Engineer: The target is a bacterial disulfide oxidoreductase, with this sequence: MNNSGPITADMTIAEVLQRYPEAEKTLDKYKLHCVGCEVASLETVAVGAATHGVEDLQELLKDLNAAINS

The starting minibinder is: SELEKMLEKMNAKDFERMLAYYERLARTQKFPREIRAVLNLMILFMRLIIAELKENPDGSSRTTRRLKRRLTRLIRLQWRLILRNARRKAKNQ

The predicted pose of the binder on its target:
């Protein structure tokens, strides 16, 4: 348990986008949304963050959950 | 697995897009030696699969299935190595 919303590091990018389309812009900001490469969307948020050099996973999760709270 | 199912359904154009993504990662990200080595192998197998699918587009050949199985294992290994490296960095702060 790590933050103030339903999006967790263990969810895949595909799962986040399917459940919470509003998260798309935040994923794009962090370069975690690969248009046209569906295999990349099977990475978890944790793996994707590490792959793209996102240093602060908790800040990413906070931003993702903030994006869906409107 | 979801990864195996996805690779099984992909045509040559799908693999070309996947190849482009991983080639960009190899060029732009600073990976430790082990992670980079696995990434290079993934790129090699993607190129081999693309070549096989241009020869046999329905993807049913034994060669194509064998290559896809190897790529699946490499992708899973890459995910484990990337996560392990990130956890290691977090613990060493």
């Amino acid at each position: 348990m790590n933050n103030s919303g339903p999006i967790t590091a263990d969810m895949t990018i595909a799962e986040v986008l399917q459940r919470y389309p509003e998260a798309e812009k935040t994923l794009d900001k962090y370069k975690l949304h690969c248009v046209g490469c569906e295999v990349a969307s099977l990475e978890t948020v944790a793996v994707g963050a590490a792959t793209h050099g996102v240093e602060d996973l908790q800040e990413l999760l906070k931003d993702l959950n903030a994006a869906i709270n409107s | 697995s979801e990864l195996e199912k996805m690779l099984e359904k992909m045509n040559a154009k799908d693999f070309e897009r996947m190849l482009a993504y991983y080639e960009r990662l190899a060029r732009t990200q600073k990976f430790p030696r082990e992670i980079r080595a696995v990434l290079n192998l993934m790129i090699l197998f993607m190129r081999l699969i693309i070549a096989e699918l241009k020869e046999n587009p329905d993807g049913s050949s034994r060669t194509t299935r064998r290559l896809k199985r190897r790529l699946t294992r490499l992708i899973r290994l890459q995910w484990r190595l990337i996560l392990r490296n990130a956890r290691r960095k977090a613990k060493n702060q």

Analyst: All structures and outcomes here are computed predictions, untested by experiment.

Engineer: What does Lys30Arg do, in a loop of the binder?

Analyst: It is predicted to be harmless but no help. Both side chains are positive and neither keeps contact with the target. The starting sequence remains the working design.

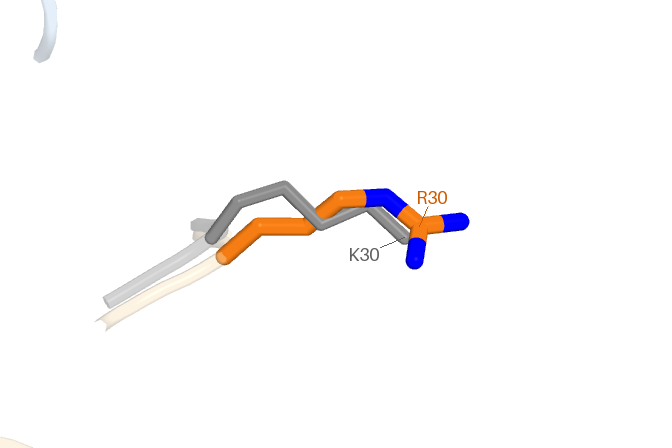
Lys30Arg, with the old side chain gray and the new one orange; target residues, blue in close-ups, are too distant to appear here. Here and below, any dashes link polar atoms that lie close in one sampled model; the text goes by what most predictions agree on, which may be fewer bonds.

Engineer: And Tyr21Phe in helix 2, with Phe31Tyr in the loop?

Analyst: That variant scores far below the working design and has no reliable placement. Binder Tyr21 normally rests against the target's Cys34, Cys37, Ala40 and His52, hydrogen-bonding to the histidine. Losing its hydroxyl is a plausible cause, though the hydroxyl added at position 31, near target Thr51, may also matter.

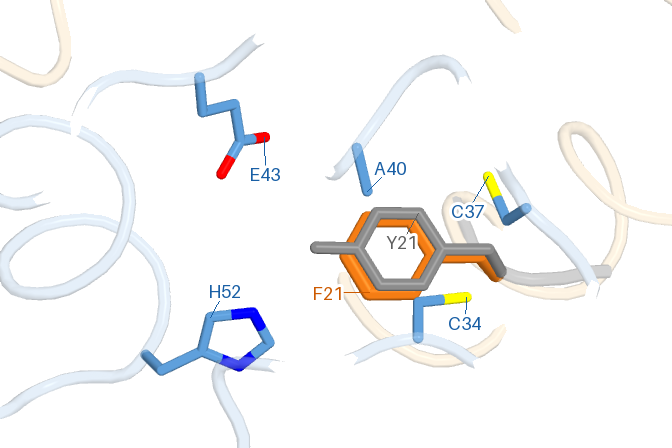
Tyr21Phe, overlaid on the earlier pose, with target Cys34, Cys37, Ala40 and His52.

Engineer: What about Met6Leu in helix 1 and Glu55Arg in helix 3?

Analyst: The calculation favors the pair, and both enter the working design. Leucine covers the same target residues as methionine, Glu38, Val39 and Leu42, perhaps benefiting from being less flexible. Position 55 has no lasting contact either way, while binder Phe31 now settles against target Thr51. Neither change can be credited alone.

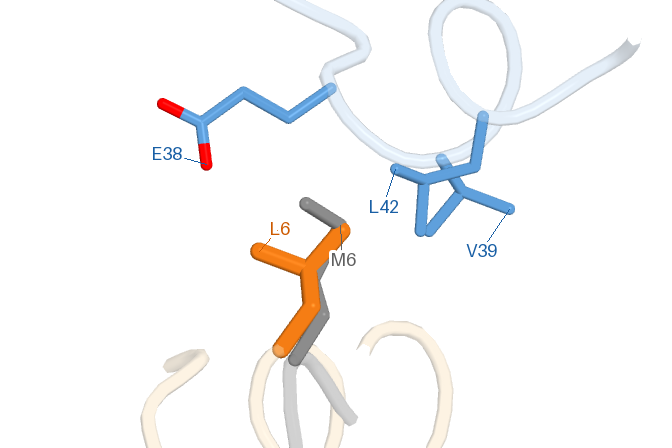
Met6Leu beside target Glu38, Val39 and Leu42.

Engineer: How about Leu3Met in helix 1 with Tyr22Trp in helix 2?

Analyst: This is predicted to bind much worse. Position 3 still meets target Leu42, but Tyr22's light contact with target Val39 and Glu43 disappears. Tryptophan may fit poorly there, although so small a contact loss hardly explains the drop.

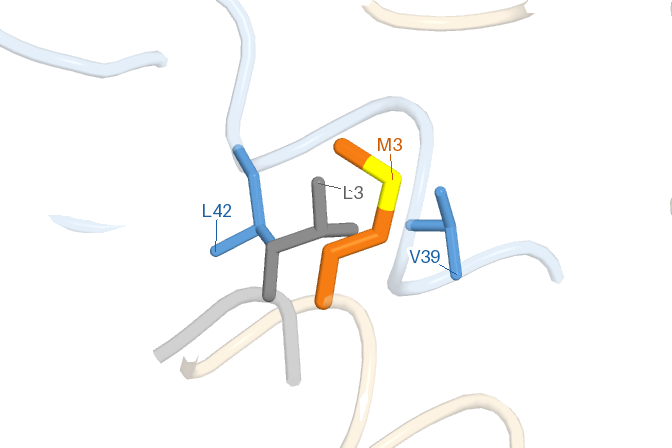
Leu3Met beside target Val39 and Leu42.

Engineer: Suppose it is Tyr22Phe, together with Leu7Glu in helix 1?

Analyst: The variant is disfavored. Binder Leu7 grazes target Val39 and glutamate does not, while phenylalanine loses Tyr22's light contacts. A charge near a hydrophobic patch, or the missing hydroxyl, could be responsible.

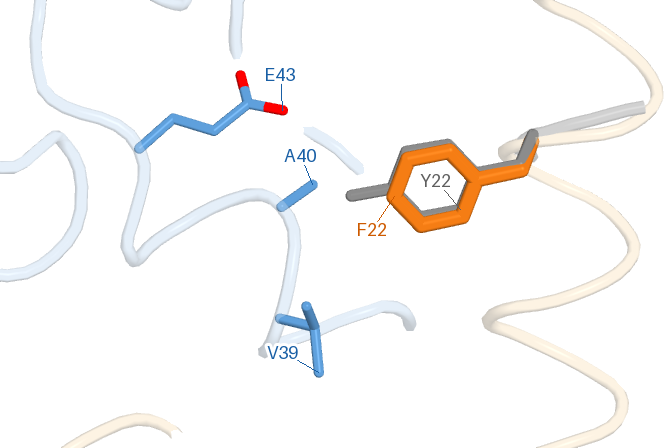
Tyr22Phe with target Val39, Ala40 and Glu43.

Engineer: What happens with Leu25Met in helix 2 and Gln29Glu in the following loop?

Analyst: They score below the working design. Methionine keeps leucine's contact with target Thr51, but where Gln29 lies against target His52, glutamate only brushes it and Thr51. Binder Phe31 also loses Thr51, though binder Leu83 gains target Ala46. A looser loop may be the cost.

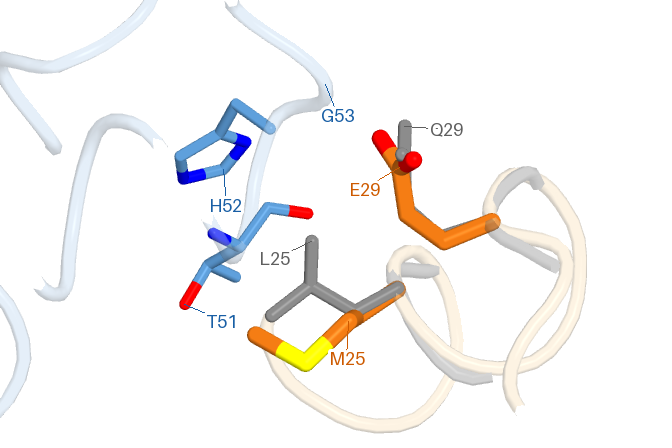
Gln29Glu and Leu25Met near target Thr51, His52 and Gly53.

Engineer: And Leu25Ser alone?

Analyst: It is predicted to be very harmful, leaving the binder's position uncertain. Small, polar serine probably cannot replace leucine's hydrophobic packing against target Thr51.

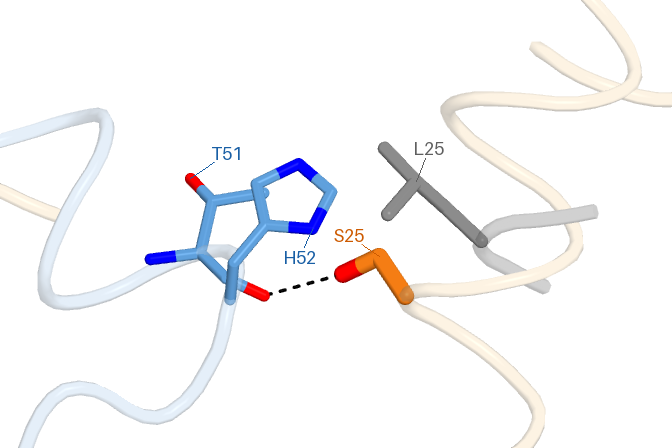
Leu25Ser with target Thr51 and His52.

Engineer: How does Leu3Val fare with Ile82Trp in helix 4?

Analyst: The calculation strongly disfavors it and finds no dependable arrangement. In the working design, Leu3 touches target Leu42, and Ile82 sits against target Ala50 and Thr51. Valine may fall short, tryptophan may crowd the target's helix, or both.

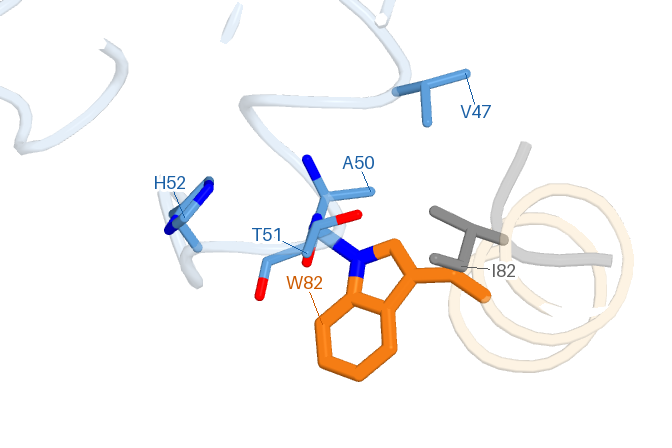
Ile82Trp near target Val47, Ala50, Thr51 and His52.

Engineer: What about Ile75Arg, also in helix 4?

Analyst: Predicted binding is far worse, with no clear docking position. Binder Ile75 only skims target Val39, but a long, charged side chain probably cannot be accommodated beside that hydrophobic residue. A light contact does not mean a position is free to vary.

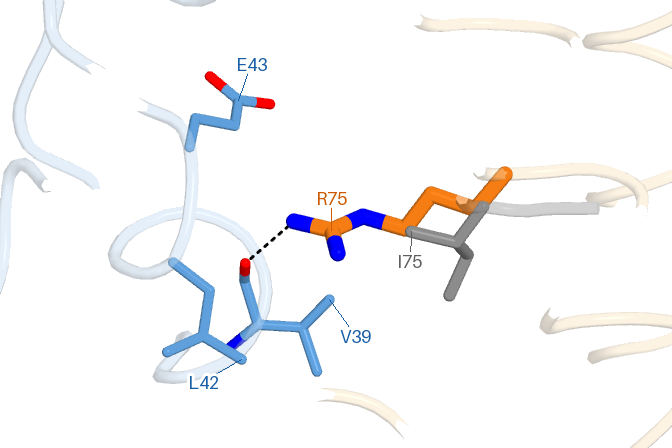
Ile75Arg with target Val39, Leu42 and Glu43.

Engineer: And Gln29Met with Ile82Leu?

Analyst: They score about level with the working design and are not kept. Methionine still meets target His52, and leucine still covers target Ala50 and Thr51. Similar size seems enough to preserve these contacts. Binder Leu83 also picks up target Ala46, without evident benefit.

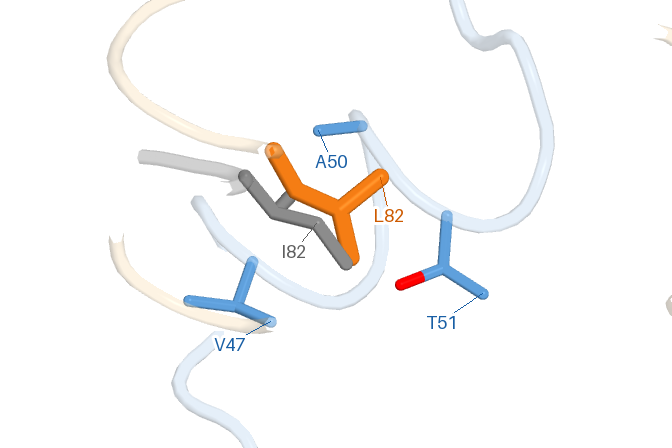
Ile82Leu beside target Val47, Ala50 and Thr51.

Engineer: What does the loop change Phe31Ile do?

Analyst: It is predicted to be harmful. Isoleucine loses the ring's contact with target Thr51, and binder Gln29 comes away from target His52, although Leu83 again gains target Ala46. Phenylalanine's longer reach may help seat this loop.

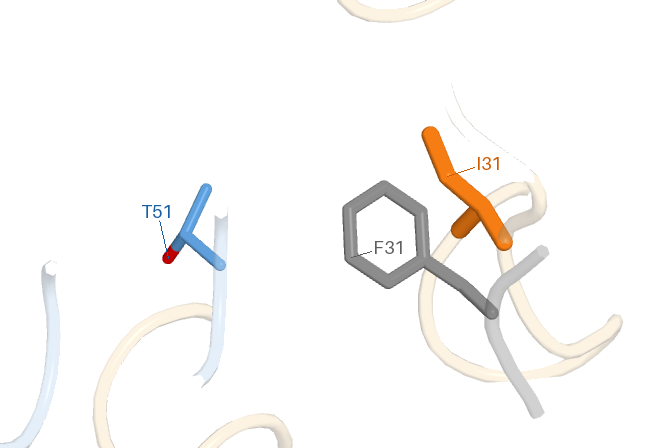
Phe31Ile with target Thr51.

Engineer: What if Leu6Met is combined with Trp79Phe in helix 4?

Analyst: That scores far lower, and the binder cannot be placed with confidence. Its Trp79 spans target Leu42, Glu43 and Val47, which a smaller ring may fail to cover. Since the starting design docks with Met6, I suspect mainly the loss of tryptophan, though it is not tested alone.

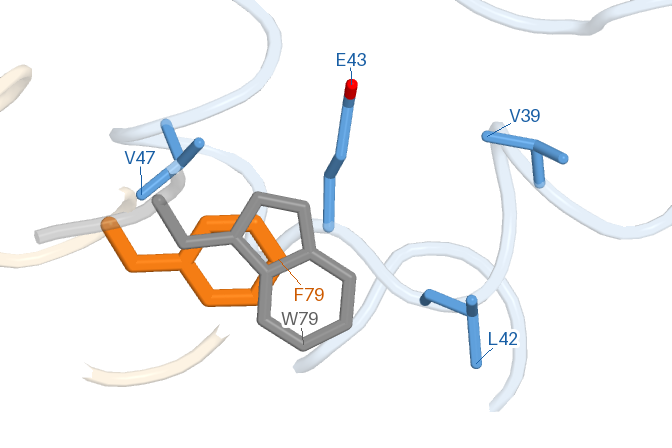
Trp79Phe among target Val39, Leu42, Glu43 and Val47.

Engineer: How about Leu7Val with Ile82Phe?

Analyst: The pair is heavily disfavored and yields no trustworthy complex. As with tryptophan, an aromatic ring at 82 may be too bulky against target Ala50 and Thr51. Shortening Leu7, near target Val39, could contribute too.

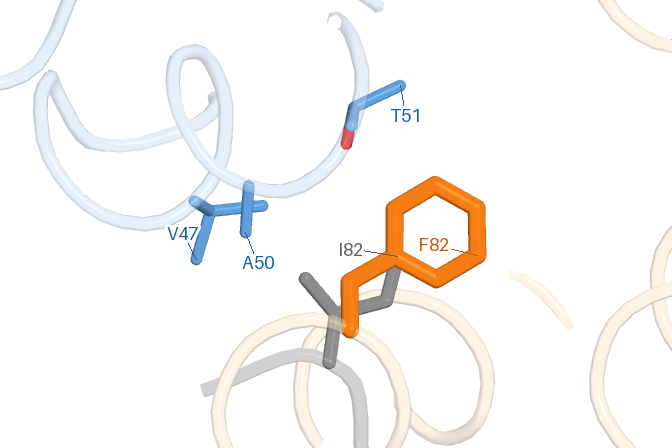
Ile82Phe beside target Val47, Ala50 and Thr51.

Engineer: And Leu6Phe with Leu25Tyr?

Analyst: This variant is predicted to bind far worse, and in a different pose. Position 6 keeps target Val39 and Leu42 but loses Glu38. Position 25 leaves target Thr51, instead touching target Glu15 and hydrogen-bonding to Gln18. The larger rings may not fit the original arrangement.

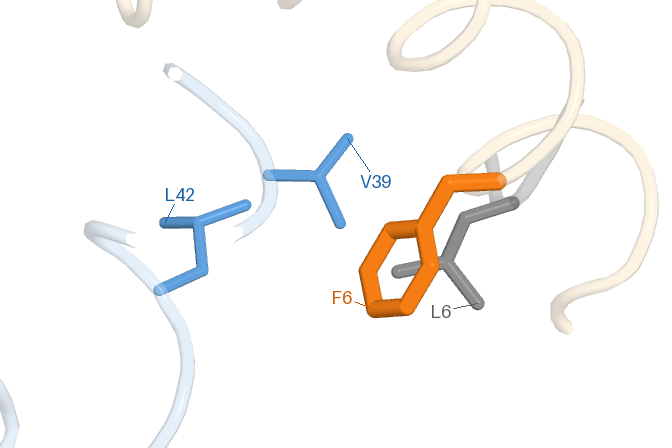
Leu6Phe with target Val39 and Leu42, the old binder overlaid on the new pose.

Engineer: What comes of Ala20Arg in helix 2 with Ile82Val?

Analyst: They score above the working design, and both are carried forward. Valine keeps target Ala50 but gives up Thr51, and binder Leu83 gains target Ala46. Position 20 makes no stable contact before or after. A smaller residue at 82 may let the helix settle, but the Ala46 contact also appears in variants that gain nothing, and arginine could help indirectly.

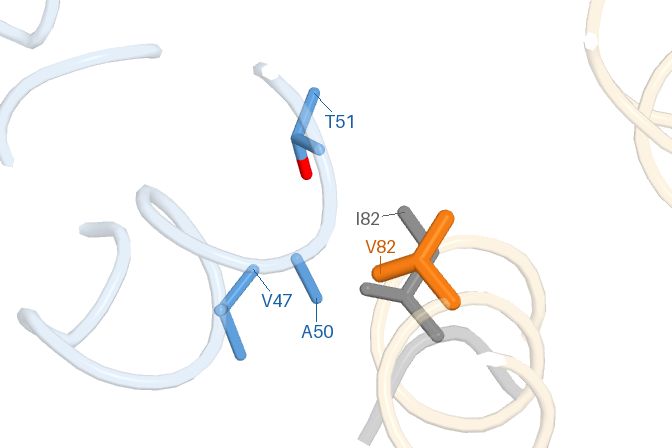
Ile82Val beside target Val47, Ala50 and Thr51.

Engineer: What about two lysines, Tyr21Lys and Gln29Lys?

Analyst: The calculation disfavors them. Lys21 merely grazes target Cys34, losing tyrosine's broad packing and its hydrogen bond to target His52. Lys29 only brushes target Thr51 and His52, and binder Met18 loses target Cys37. A new hydrogen bond from binder Gln78 to target Thr51 apparently cannot compensate.

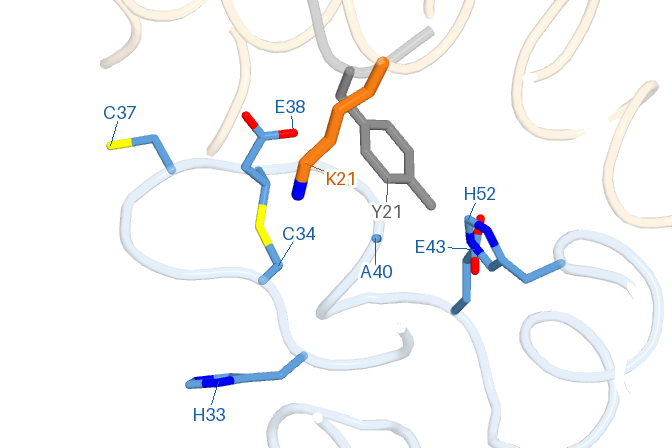
Tyr21Lys with target residues including Cys34, Cys37, Ala40 and His52.

Engineer: And Lys9Arg in helix 1?

Analyst: It is predicted to be neutral, so the working design stands. Arginine just reaches target Glu38, where lysine has no regular contact, but the opposite charges seem to meet too lightly to matter.

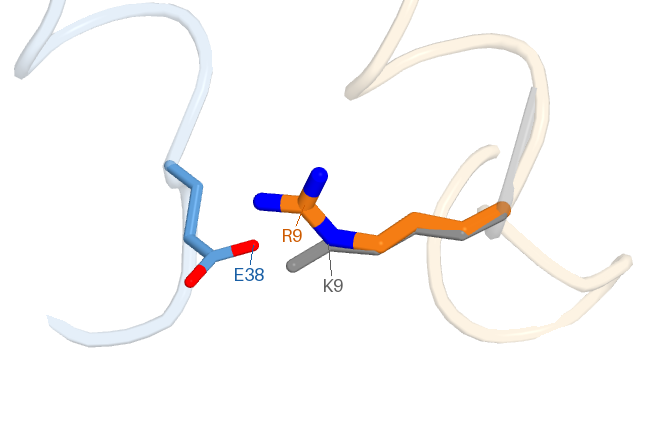
Lys9Arg near target Glu38.

Engineer: What does Met18Asp do, in helix 2?

Analyst: It is predicted to be helpful and joins the working design. Methionine lies against target Cys37 and Val39. Aspartate keeps those contacts, adds Glu38, and hydrogen-bonds to the target backbone at Glu38, Val39 and Ala40. These residues begin a helix, where exposed backbone NH groups suit a carboxylate, so aspartate probably caps it.

Binder Met10 also gains contact with target Glu38 and Val39. The improvement comes despite binder Gln29 losing target His52, and binder Asp14 approaching the like charge of target Glu38.

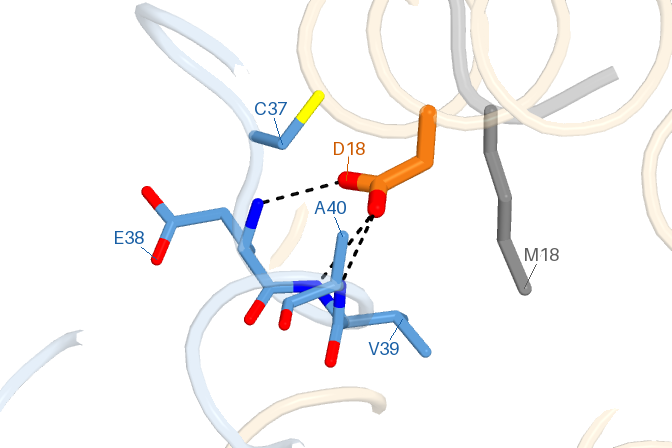
Met18Asp with target Cys37, Glu38, Val39 and Ala40.

Engineer: How about Arg17Tyr in helix 2 with Ala86Lys in helix 4?

Analyst: That scores far below the working design, with no convincing placement. Binder Arg17 rests on target Gly36 and hydrogen-bonds to its backbone, which tyrosine may not reproduce. Binder Ala86 sits against target Ala50, where lysine may lack room. Either change could be responsible.

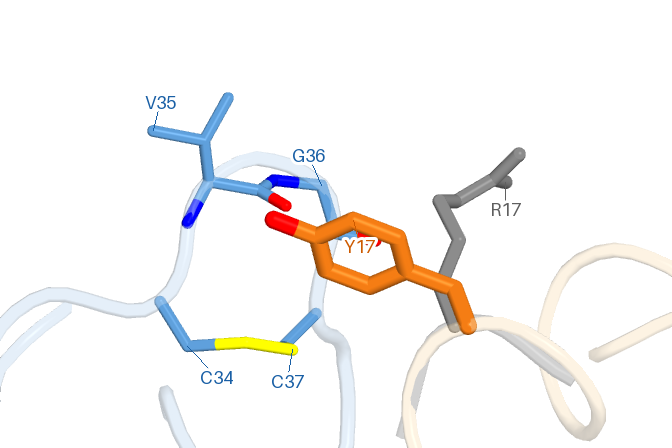
Arg17Tyr, overlaid on the earlier pose, with target Cys34, Val35, Gly36 and Cys37.

Engineer: Which design comes out best overall?

Analyst: The one carrying Met6Leu, Met18Asp, Ala20Arg, Glu55Arg and Ile82Val. It scores far above the start, and its interface is predicted with confidence. Its sequence is: SELEKLLEKMNAKDFERDLRYYERLARTQKFPREIRAVLNLMILFMRLIIAELKRNPDGSSRTTRRLKRRLTRLIRLQWRLVLRNARRKAKNQ

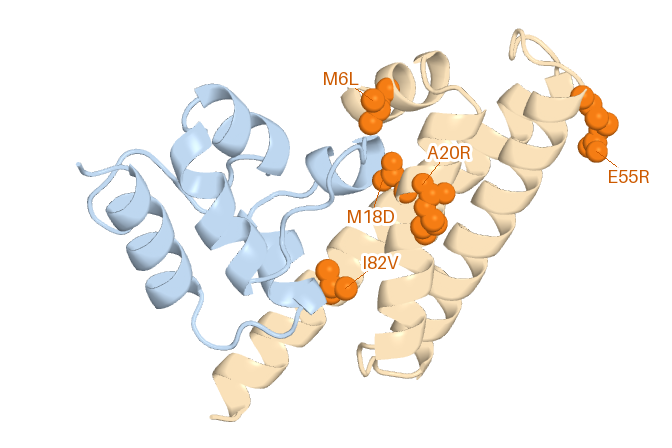
The final complex, with the target pale blue, the binder pale orange and side chains that differ from the start as orange spheres.

Engineer: So what does this target want from a binder?

Analyst: The predictions favor a few well-placed polar groups surrounded by closely fitted hydrophobic packing. Binder helix 2 supplies the hydrogen bonds: Asp18 to the backbone of target Glu38 through Ala40, Arg17 to the backbone of target Gly36, Tyr21 to target His52 and, in the final design, Tyr22 to target Glu43. Of these, only Asp18 is supported by a change made alone.

On one side, the target's Val39 and Leu42 patch is covered by binder Leu3, Leu6, Met10 and Ile75, with the broad ring of Trp79 extending to target Val47. On the other, target Thr51 is best served by leucine at 25 and phenylalanine at 31. Compact Val82 and Ala86 face target Ala50, while Leu83 covers target Ala46 and Val47.

Single changes argue against serine at 25, isoleucine at 31 and arginine at 75. Paired changes suggest, less firmly, avoiding aromatic rings at 82, a smaller ring at 79, a long charged residue at 86, and replacements for Arg17, Tyr21 or Tyr22. Swapping lysine for arginine at the peripheral positions 9 and 30 brings no predicted gain.